Researcher: The starting design is an antibody Fv with these chains: VH: QVQLVQSGAEVKKPGASVKVSCKASGYISQFSPYNWMRQAPGQGLEWMGWIRPYSGGTKYADKFQGRVTFTLDTSISTAYMELSRLRSDDTAVYYCARGEGYGIPLEYWGQGTLVTVSS VL: DVVMTQSPLSLPVTLGQPASISCRSSQSLSIFPGYEELHWYLQKPGQSPQLLIYKASNRASGVPDRFSGSGSGTDFTLKISRVEAEDVGVYYCMQKLDYSPTFGQGTKLEIK

Its target is the probable S-adenosyl-L-methionine-binding protein MJ1583 from Methanocaldococcus jannaschii: MYYLKPIGVVEQNENYTVLNIFDEFVEGLDGLKEGDYIIVLVWFHKNDSEEKRKILKVHPRGDINNPLKGVFATRSPYRPNPIGKYTVKIHKIYRNKIFIDKIDAYNETPIIDIKIFSEKLDCPKI

Backbone model:
Amino acid sequence: MYYLKPIGVVEQNENYTVLNIFDEFVEGLDGLKEGDYIIVLVWFHKNDSEEKRKILKVHPRGDINNPLKGVFATRSPYRPNPIGKYTVKIHKIYRNKIFIDKIDAYNETPIIDIKIFSEKLDCPKI
Amino acid sequence: QVQLVQSGAEVKKPGASVKVSCKASGYISQFSPYNWMRQAPGQGLEWMGWIRPYSGGTKYADKFQGRVTFTLDTSISTAYMELSRLRSDDTAVYYCARGEGYGIPLEYWGQGTLVTVSS
Amino acid sequence: DVVMTQSPLSLPVTLGQPASISCRSSQSLSIFPGYEELHWYLQKPGQSPQLLIYKASNRASGVPDRFSGSGSGTDFTLKISRVEAEDVGVYYCMQKLDYSPTFGQGTKLEIK
Repeated sequence: MYYLKPIGVVEQNENYTVLNIFDEFVEGLDGLKEGDYIIVLVWFHKNDSEEKRKILKVHPRGDINNPLKGVFATRSPYRPNPIGKYTVKIHKIYRNKIFIDKIDAYNETPIIDIKIFSEKLDCPKI
Repeated sequence: QVQLVQSGAEVKKPGASVKVSCKASGYISQFSPYNWMRQAPGQGLEWMGWIRPYSGGTKYADKFQGRVTFTLDTSISTAYMELSRLRSDDTAVYYCARGEGYGIPLEYWGQGTLVTVSS
Repeated sequence: DVVMTQSPLSLPVTLGQPASISCRSSQSLSIFPGYEELHWYLQKPGQSPQLLIYKASNRASGVPDRFSGSGSGTDFTLKISRVEAEDVGVYYCMQKLDYSPTFGQGTKLEIK
């Protein structure tokens, strides 16, 4: 059995989006700075139910006019592990708070992990 | 509807300990800590610390470090504050409070628990 | 520690008149534009504190629009446009920069 621990929570409204990192993980932010791009992994806790985890095919972007696709060929939150991924710019860091671009996630969404964005690693070359 | 219900008033002698409970009902995020404050008669509000229900992580105000302990019973949605080696100046109303989430601080307050320390 | 200083400490007001309470902090509470970690509470006689304003200017649910908050940096103001009898109590500002909140001394509002 593998376990994920939240490292913080998303604070979001119409005016700002902030990643609030729990005290015990704040040292992990060392080296991040304003202007960096980061990959934020979240858990879509409001989409997490036994029924929704069993969904393996969706209409992409919720549009019934799109043909059904397997969830792994989409970015749908309906999937066995409702993990969301956002690549965002850091606008400000203050202690445990990271101010970022708005993301399509609910206020109070658990943050699972943060990784530095690397064009070399994250942008495949054809 | 969110409610925080605290245990009843207590009378203690100097040197004793007191344990105050705070039971939550309704939905509140597991990331919203239970904060503890106190208010001595005729005085302002003083923050004592918090406990995070998700992890059990705690933070204690420096003034209370070593005398106060926060604990949880998550099975009954209840937090506890225990203050030891009581003094007469610990006479106060003790409050628990929680925010709805990380963005709205201390929206929900318990009714308060009067602790009287006298010989 | 962040020190919060309120003025006045006592505020007698004629019913129906405006009231204004000032709160100053020993360091800036402005973290990001529109993100001020300054909050206002009212404690009515015999009651627990209740949230009025969060993040300097946002009214909490159920708070009448005669209450408004403003300010940035180290200087913040709570205003009541027309004081009503139910507004009697002690007003506290609170900062929460760092998981360790501190409160102002309180401002006691009374109807004269």

How does the design sit?

Modeller: Every structure and effect on binding here is a computed estimate, presumably reasonable but never measured. Numbering is sequential along each chain; binder residues are marked heavy or light, and unmarked residues are the target's.

Heavy F31 and heavy Y102 cover a hydrophobic patch around V9 and F22, while light I31, light F32 and light Y35 gather around F99. Salt bridges join heavy R52 to E24, light E37 to K97, light K55 to E11 and light D98 to R95. This is our first baseline.

Researcher: Heavy F31, in CDR-H1, rests against P6, V9, F22 and P110. Does heavy F31Y compromise recognition?

Modeller: No, predicted recognition is essentially unaffected, and the baseline stays. Tyrosine keeps those partners except P110, so either ring seems to suit the patch.

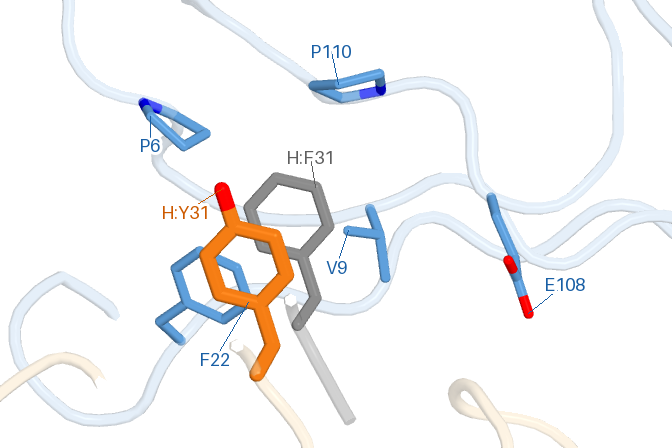
Heavy F31Y, old side chain gray and new orange, with target P6, V9, F22 and P110 in blue. In every panel, a dashed line is a polar contact in that particular model; only those that persist from model to model count as bonds in the text.

Researcher: How does binding shift, if at all, when heavy F31Y comes with heavy G57V and heavy G103A? The first glycine has no stable contact, and the second grazes E11.

Modeller: Predicted binding shifts upward, and this mutant becomes the baseline. Valine meets E24, alanine settles against E11, and tyrosine covers the whole patch. Small side chains may fill gaps and steady the loops, though neither glycine replacement is isolated.

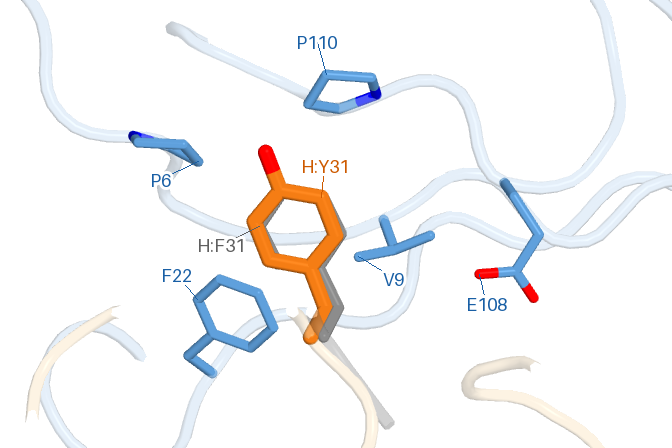
Heavy F31Y beside target P6, V9, F22 and P110.

Researcher: Light Y99, in CDR-L3, lies against D23 and N96. Characterise the effect of light Y99S.

Modeller: Slightly favourable: modelled binding improves a little, and the replacement is kept. Serine hydrogen-bonds to D23, and heavy K59 gains a salt bridge there. A small donor probably suits this carboxylate better than a bulky ring.

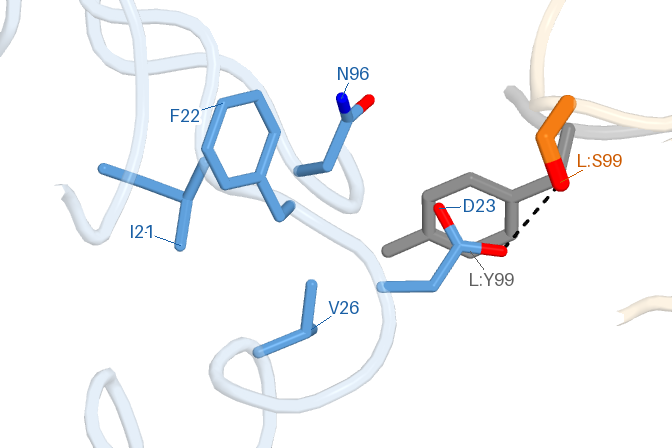
Light Y99S with target I21, D23 and N96.

Researcher: Heavy S55 skims E24, light S30 has no lasting contact, and light F32 leans on H91, K92 and F99. Do heavy S55N, light S30T and light F32Y compromise recognition?

Modeller: No, predicted recognition improves slightly, and all three enter the baseline. Asparagine hydrogen-bonds to E24, threonine stays free, and tyrosine keeps the same partners. Heavy Y54 also gains contact with F22 and a hydrogen bond to the P6 backbone. Asparagine's longer reach may help, but the contributions cannot be separated.

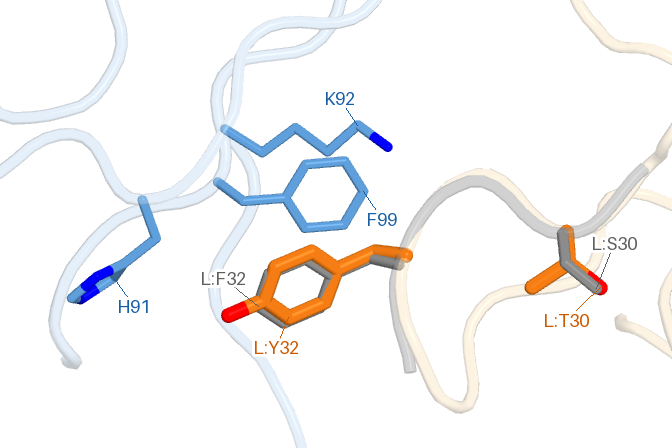
Light F32Y and light S30T with target H91, K92 and F99.

Researcher: Heavy R52 touches F22 and pairs with E24. In CDR-H3, heavy Y102 covers V9, N20 and F22, with a backbone hydrogen bond to E108, and heavy A103 meets E11. How does binding shift with heavy R52K, heavy Y102W and heavy A103N?

Modeller: Downward in the prediction, so the baseline stands. Lysine pairs with D23 instead, tryptophan lacks the F22 contact and backbone bond, and asparagine hardly reaches E11. The pose moves, and heavy Y31 leaves P6, V9 and P110, suggesting that the combination disturbs the hydrophobic fit.

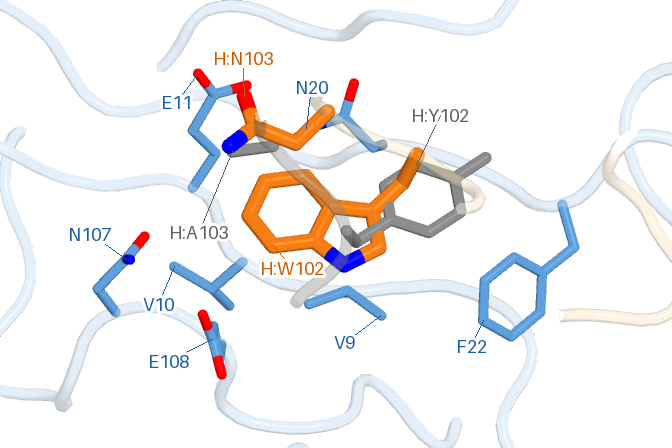
Heavy Y102W and heavy A103N among target V9, E11, N20, F22 and E108.

Researcher: Heavy Y31 covers its patch, heavy E100 has no regular partner, and heavy G101 brushes E108. Characterise heavy Y31F with heavy E100K and heavy G101S.

Modeller: Neutral: expected binding is about the same, and none is kept. Phenylalanine holds the patch and lysine stays free. Serine and heavy S29 engage E108, perhaps offsetting contacts lost by heavy Y54 and heavy Y102.

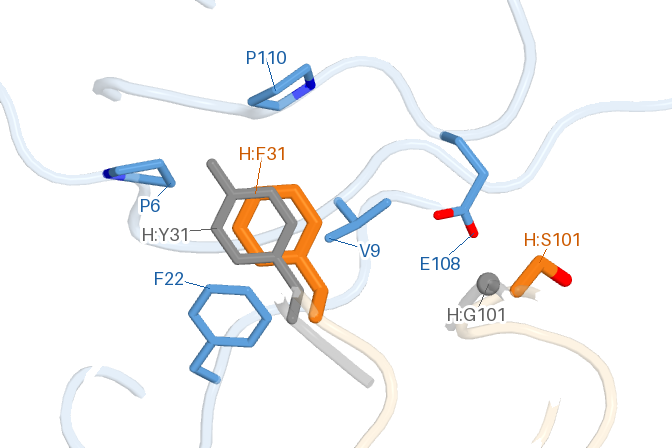
Heavy Y31F and heavy G101S with target P6, V9, F22, E108 and P110.

Researcher: Heavy W50 grazes D23, heavy V57 meets E24, and light Y32 lies on H91, K92 and F99. Do heavy W50R, heavy V57Y and light Y32M compromise recognition?

Modeller: No, computed recognition is much the same, and the baseline holds. Arginine bridges to D23 while heavy K59 lets go, plausibly an even trade. The new tyrosine still meets E24, and methionine exchanges H91 for Y16.

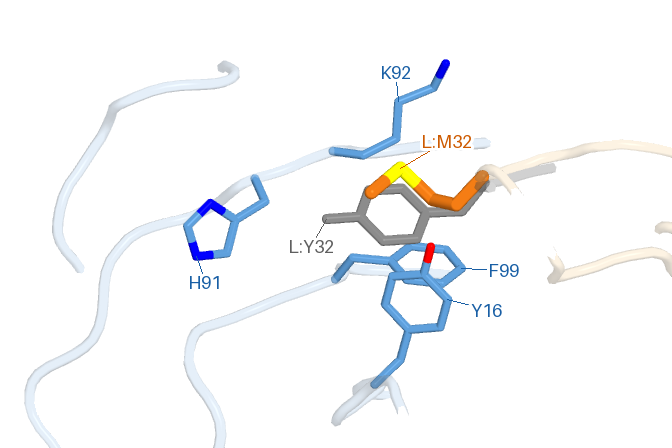
Light Y32M beside target Y16, H91, K92 and F99.

Researcher: Can you tell me how binding shifts with light Y32F alone, at that ring against H91, K92 and F99?

Modeller: It doesn't shift appreciably in the prediction, so tyrosine stays. Phenylalanine keeps the same neighbours, which suggests that the hydroxyl contributes little to the earlier gain.

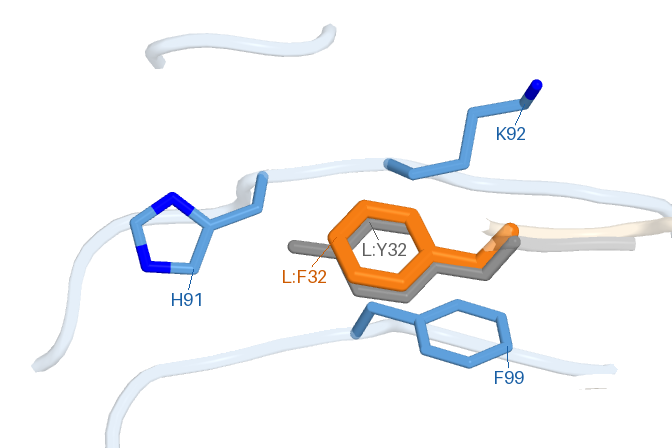
Light Y32F beside target H91, K92 and F99.

Researcher: Characterise heavy V57R, light Y32M and light S99N together. The valine touches E24, the tyrosine touches H91, K92 and F99, and the serine hydrogen-bonds to D23.

Modeller: Unfavourable: predicted binding suffers, and the baseline remains. Arginine and asparagine keep their predecessors' partners, but methionine loses H91, heavy Y31 loses P110, and heavy K59 parts from D23. These losses may add up, with no single replacement clearly responsible.

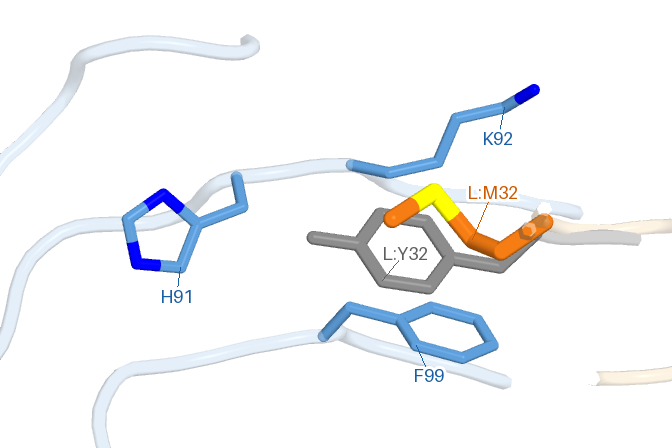
Light Y32M with target H91, K92 and F99.

Researcher: Light E37, in CDR-L1, forms a salt bridge with K97. Does light E37L compromise recognition?

Modeller: No, modelled recognition is largely unaffected, and the baseline keeps glutamate. Leucine rests against K97, so nonpolar contact along the lysine may substitute for the charge pair.

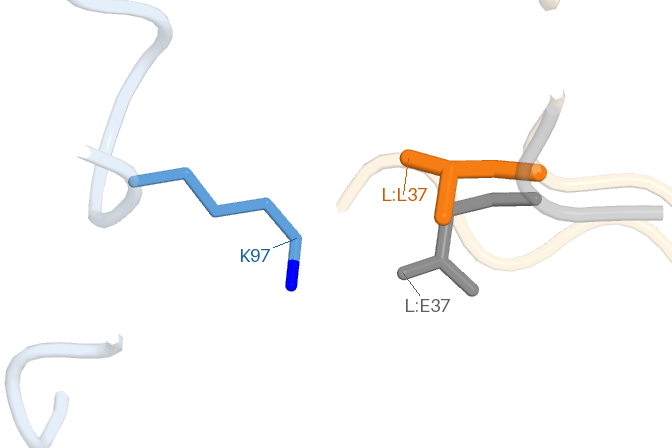
Light E37L beside target K97.

Researcher: With heavy Y31 on its patch, heavy A103 against E11 and light E37 paired with K97, how does binding shift under heavy Y31F, heavy A103S and light E37P?

Modeller: Predicted binding hardly shifts, and nothing carries forward. Phenylalanine retains the patch, while serine keeps E11 and adds hydrogen bonding to E108. That may balance proline's loss of K97 and light Y35's loss of E11 and V18.

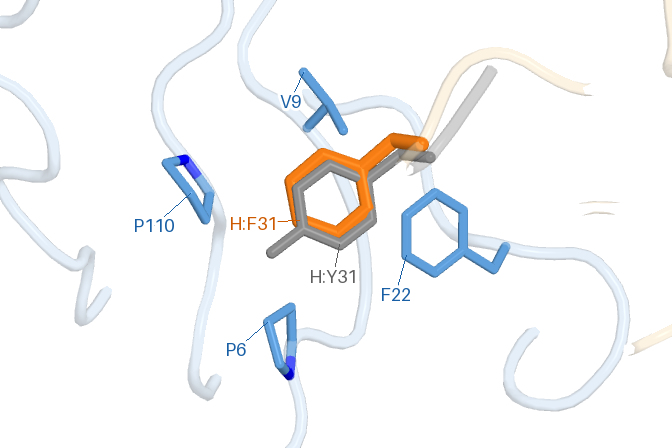
Heavy Y31F with target P6, V9, F22 and P110.

Researcher: Heavy R52, in CDR-H2, lies against F22 and bridges to E24. Characterise heavy R52V alone.

Modeller: Unfavourable: computed binding suffers, so arginine stays. Valine makes no lasting contact, heavy Y54 loses F22 and its bond to P6, and heavy V57 loses E24. Arginine's length and charge probably anchor this loop.

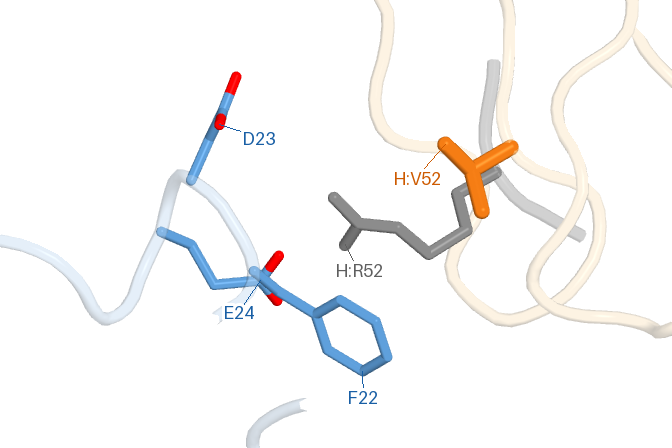
Heavy R52V with target F22, D23 and E24.

Researcher: Do heavy Y31F, heavy I104S and light E37P compromise recognition? The tyrosine covers the hydrophobic patch, the isoleucine has no stable partner, and the glutamate pairs with K97.

Modeller: No, expected recognition is about equal, and the baseline is unchanged. Phenylalanine keeps the patch, while serine and proline make no lasting contact. The K97 salt bridge again looks dispensable, although new hydrogen bonds from heavy S29 to E108 and light Q27 to Y94 may compensate.

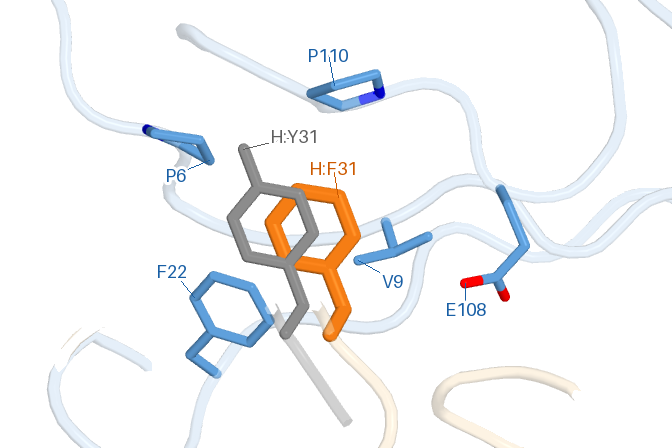
Heavy Y31F among target P6, V9, F22, E108 and P110.

Researcher: Heavy R52 holds F22 and E24, heavy A103 meets E11, and light L97 rests on Y94. How does binding shift with heavy R52I, heavy A103K and light L97Q?

Modeller: Sharply downward in the prediction, so the baseline stands. Isoleucine loses both partners, and lysine only skims E11, N107 and E108. Glutamine keeps Y94 and hydrogen-bonds to it and R95, but heavy Y31 slips off V9 and P110. Losing arginine likely contributes, and the other replacements may deepen the drop.

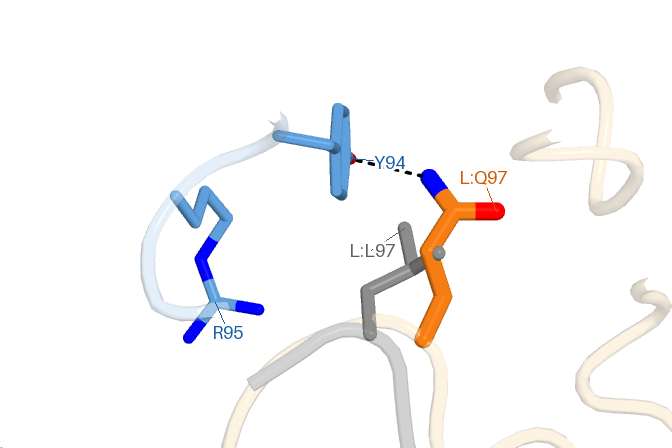
Light L97Q beside target Y94 and R95.

Researcher: Heavy W50 grazes D23, heavy G101 grazes E108, and light K55, in CDR-L2, pairs with E11. Characterise heavy W50K, heavy G101K and light K55H.

Modeller: Unfavourable: modelled binding suffers, and none is adopted. Heavy K50 takes over the D23 salt bridge from heavy K59, and heavy K101 lies against E108, but histidine only brushes E11 and Y16. The missing charge pair with E11 is a plausible cause, though it is not isolated.

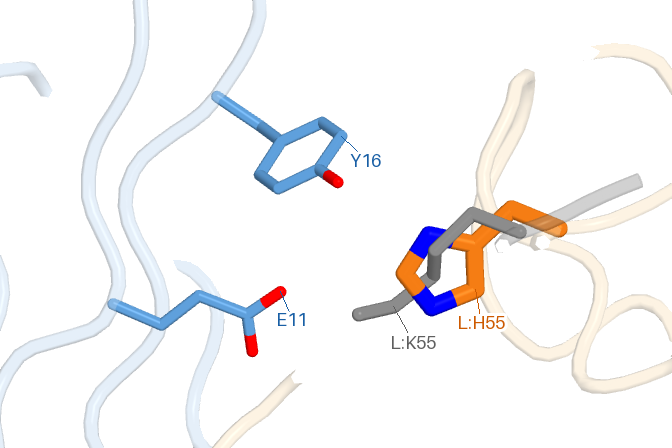
Light K55H with target E11 and Y16.

Researcher: Heavy Y31 spans P6, V9, F22 and P110, heavy G101 skims E108, and light L97 touches Y94. Do heavy Y31V, heavy G101N and light L97V compromise recognition?

Modeller: Yes, predicted recognition is compromised, and the baseline holds. Heavy V31 reaches only F22, asparagine finds no stable partner, and light V97 scarcely meets Y94 and R95. Light D98 also loses its bridge to R95. The valines seem too short for these surfaces.

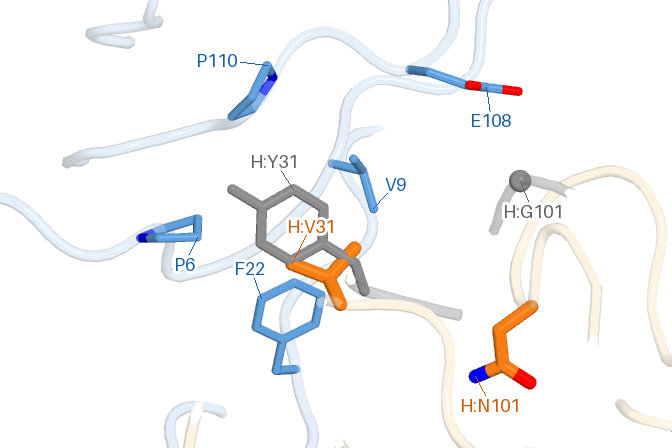
Heavy Y31V and heavy G101N with target P6, V9, F22, E108 and P110.

Researcher: How does binding shift with light L97P alone, replacing that CDR-L3 leucine on Y94?

Modeller: Computed binding shifts downward, so leucine stays. Proline makes only glancing contact from Y94 through K97. It probably lacks leucine's reach and may also reshape the loop.

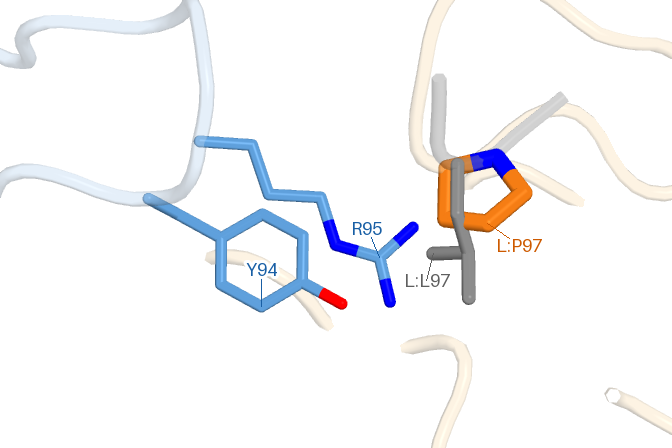
Light L97P beside target Y94 and R95.

Researcher: Heavy Y31 covers its patch, heavy A103 meets E11, and light Y32 lies on H91, K92 and F99. Characterise heavy Y31F, heavy A103P and light Y32F.

Modeller: Unfavourable: predicted binding suffers, and the baseline remains. All three positions keep their partners, so their contacts don't explain it. Both phenylalanines are tolerated in other mutants, which points tentatively to proline constraining CDR-H3.

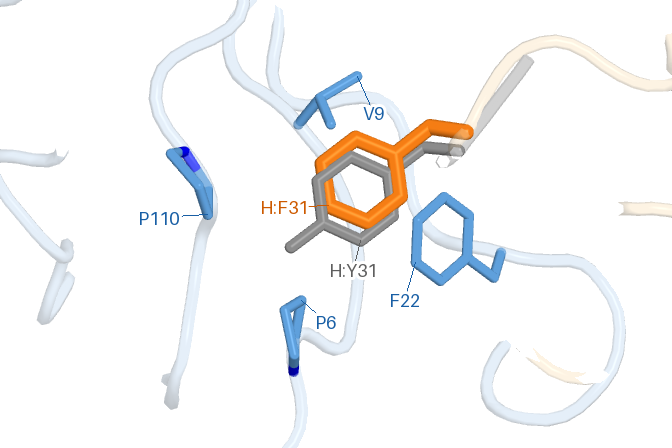
Heavy Y31F beside target P6, V9, F22 and P110.

Researcher: Which design comes out best overall?

Modeller: The baseline carrying heavy F31Y, heavy S55N, heavy G57V, heavy G103A, light S30T, light F32Y and light Y99S. It is predicted to bind far better than the start, with a confidently modelled interface. Its chains are: VH: QVQLVQSGAEVKKPGASVKVSCKASGYISQYSPYNWMRQAPGQGLEWMGWIRPYNGVTKYADKFQGRVTFTLDTSISTAYMELSRLRSDDTAVYYCARGEGYAIPLEYWGQGTLVTVSS VL: DVVMTQSPLSLPVTLGQPASISCRSSQSLTIYPGYEELHWYLQKPGQSPQLLIYKASNRASGVPDRFSGSGSGTDFTLKISRVEAEDVGVYYCMQKLDSSPTFGQGTKLEIK

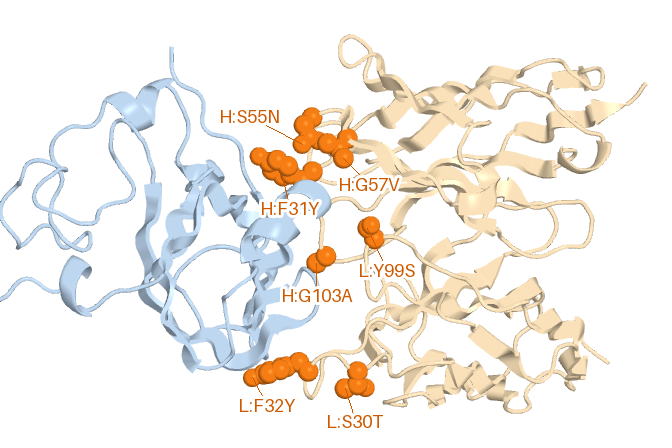
The final complex, target pale blue and binder pale orange, with side chains that differ from the start as orange spheres.

Researcher: What does this target want from a binder?

Modeller: The predictions favour aromatic cover on two surfaces: heavy Y31 and heavy Y102 around V9 and F22, and light Y32 and light Y35, alongside light I31, around F99. Phenylalanine serves about equally at heavy 31 and light 32. They also favour arginine at heavy 52, reaching both F22 and E24, and leucine at light 97 against Y94.

Near the target's acidic residues, they favour serine at light 99 and, on evidence from combined replacements, asparagine at heavy 55, valine at heavy 57, alanine or serine at heavy 103, and lysine at light 55. Salt bridges appear unequal in value, since the one from light E37 can go at little predicted cost.

They argue against valine at heavy 52 and proline at light 97. Less certainly, they argue against losing the ring at heavy 31, or putting proline or a larger side chain at heavy 103.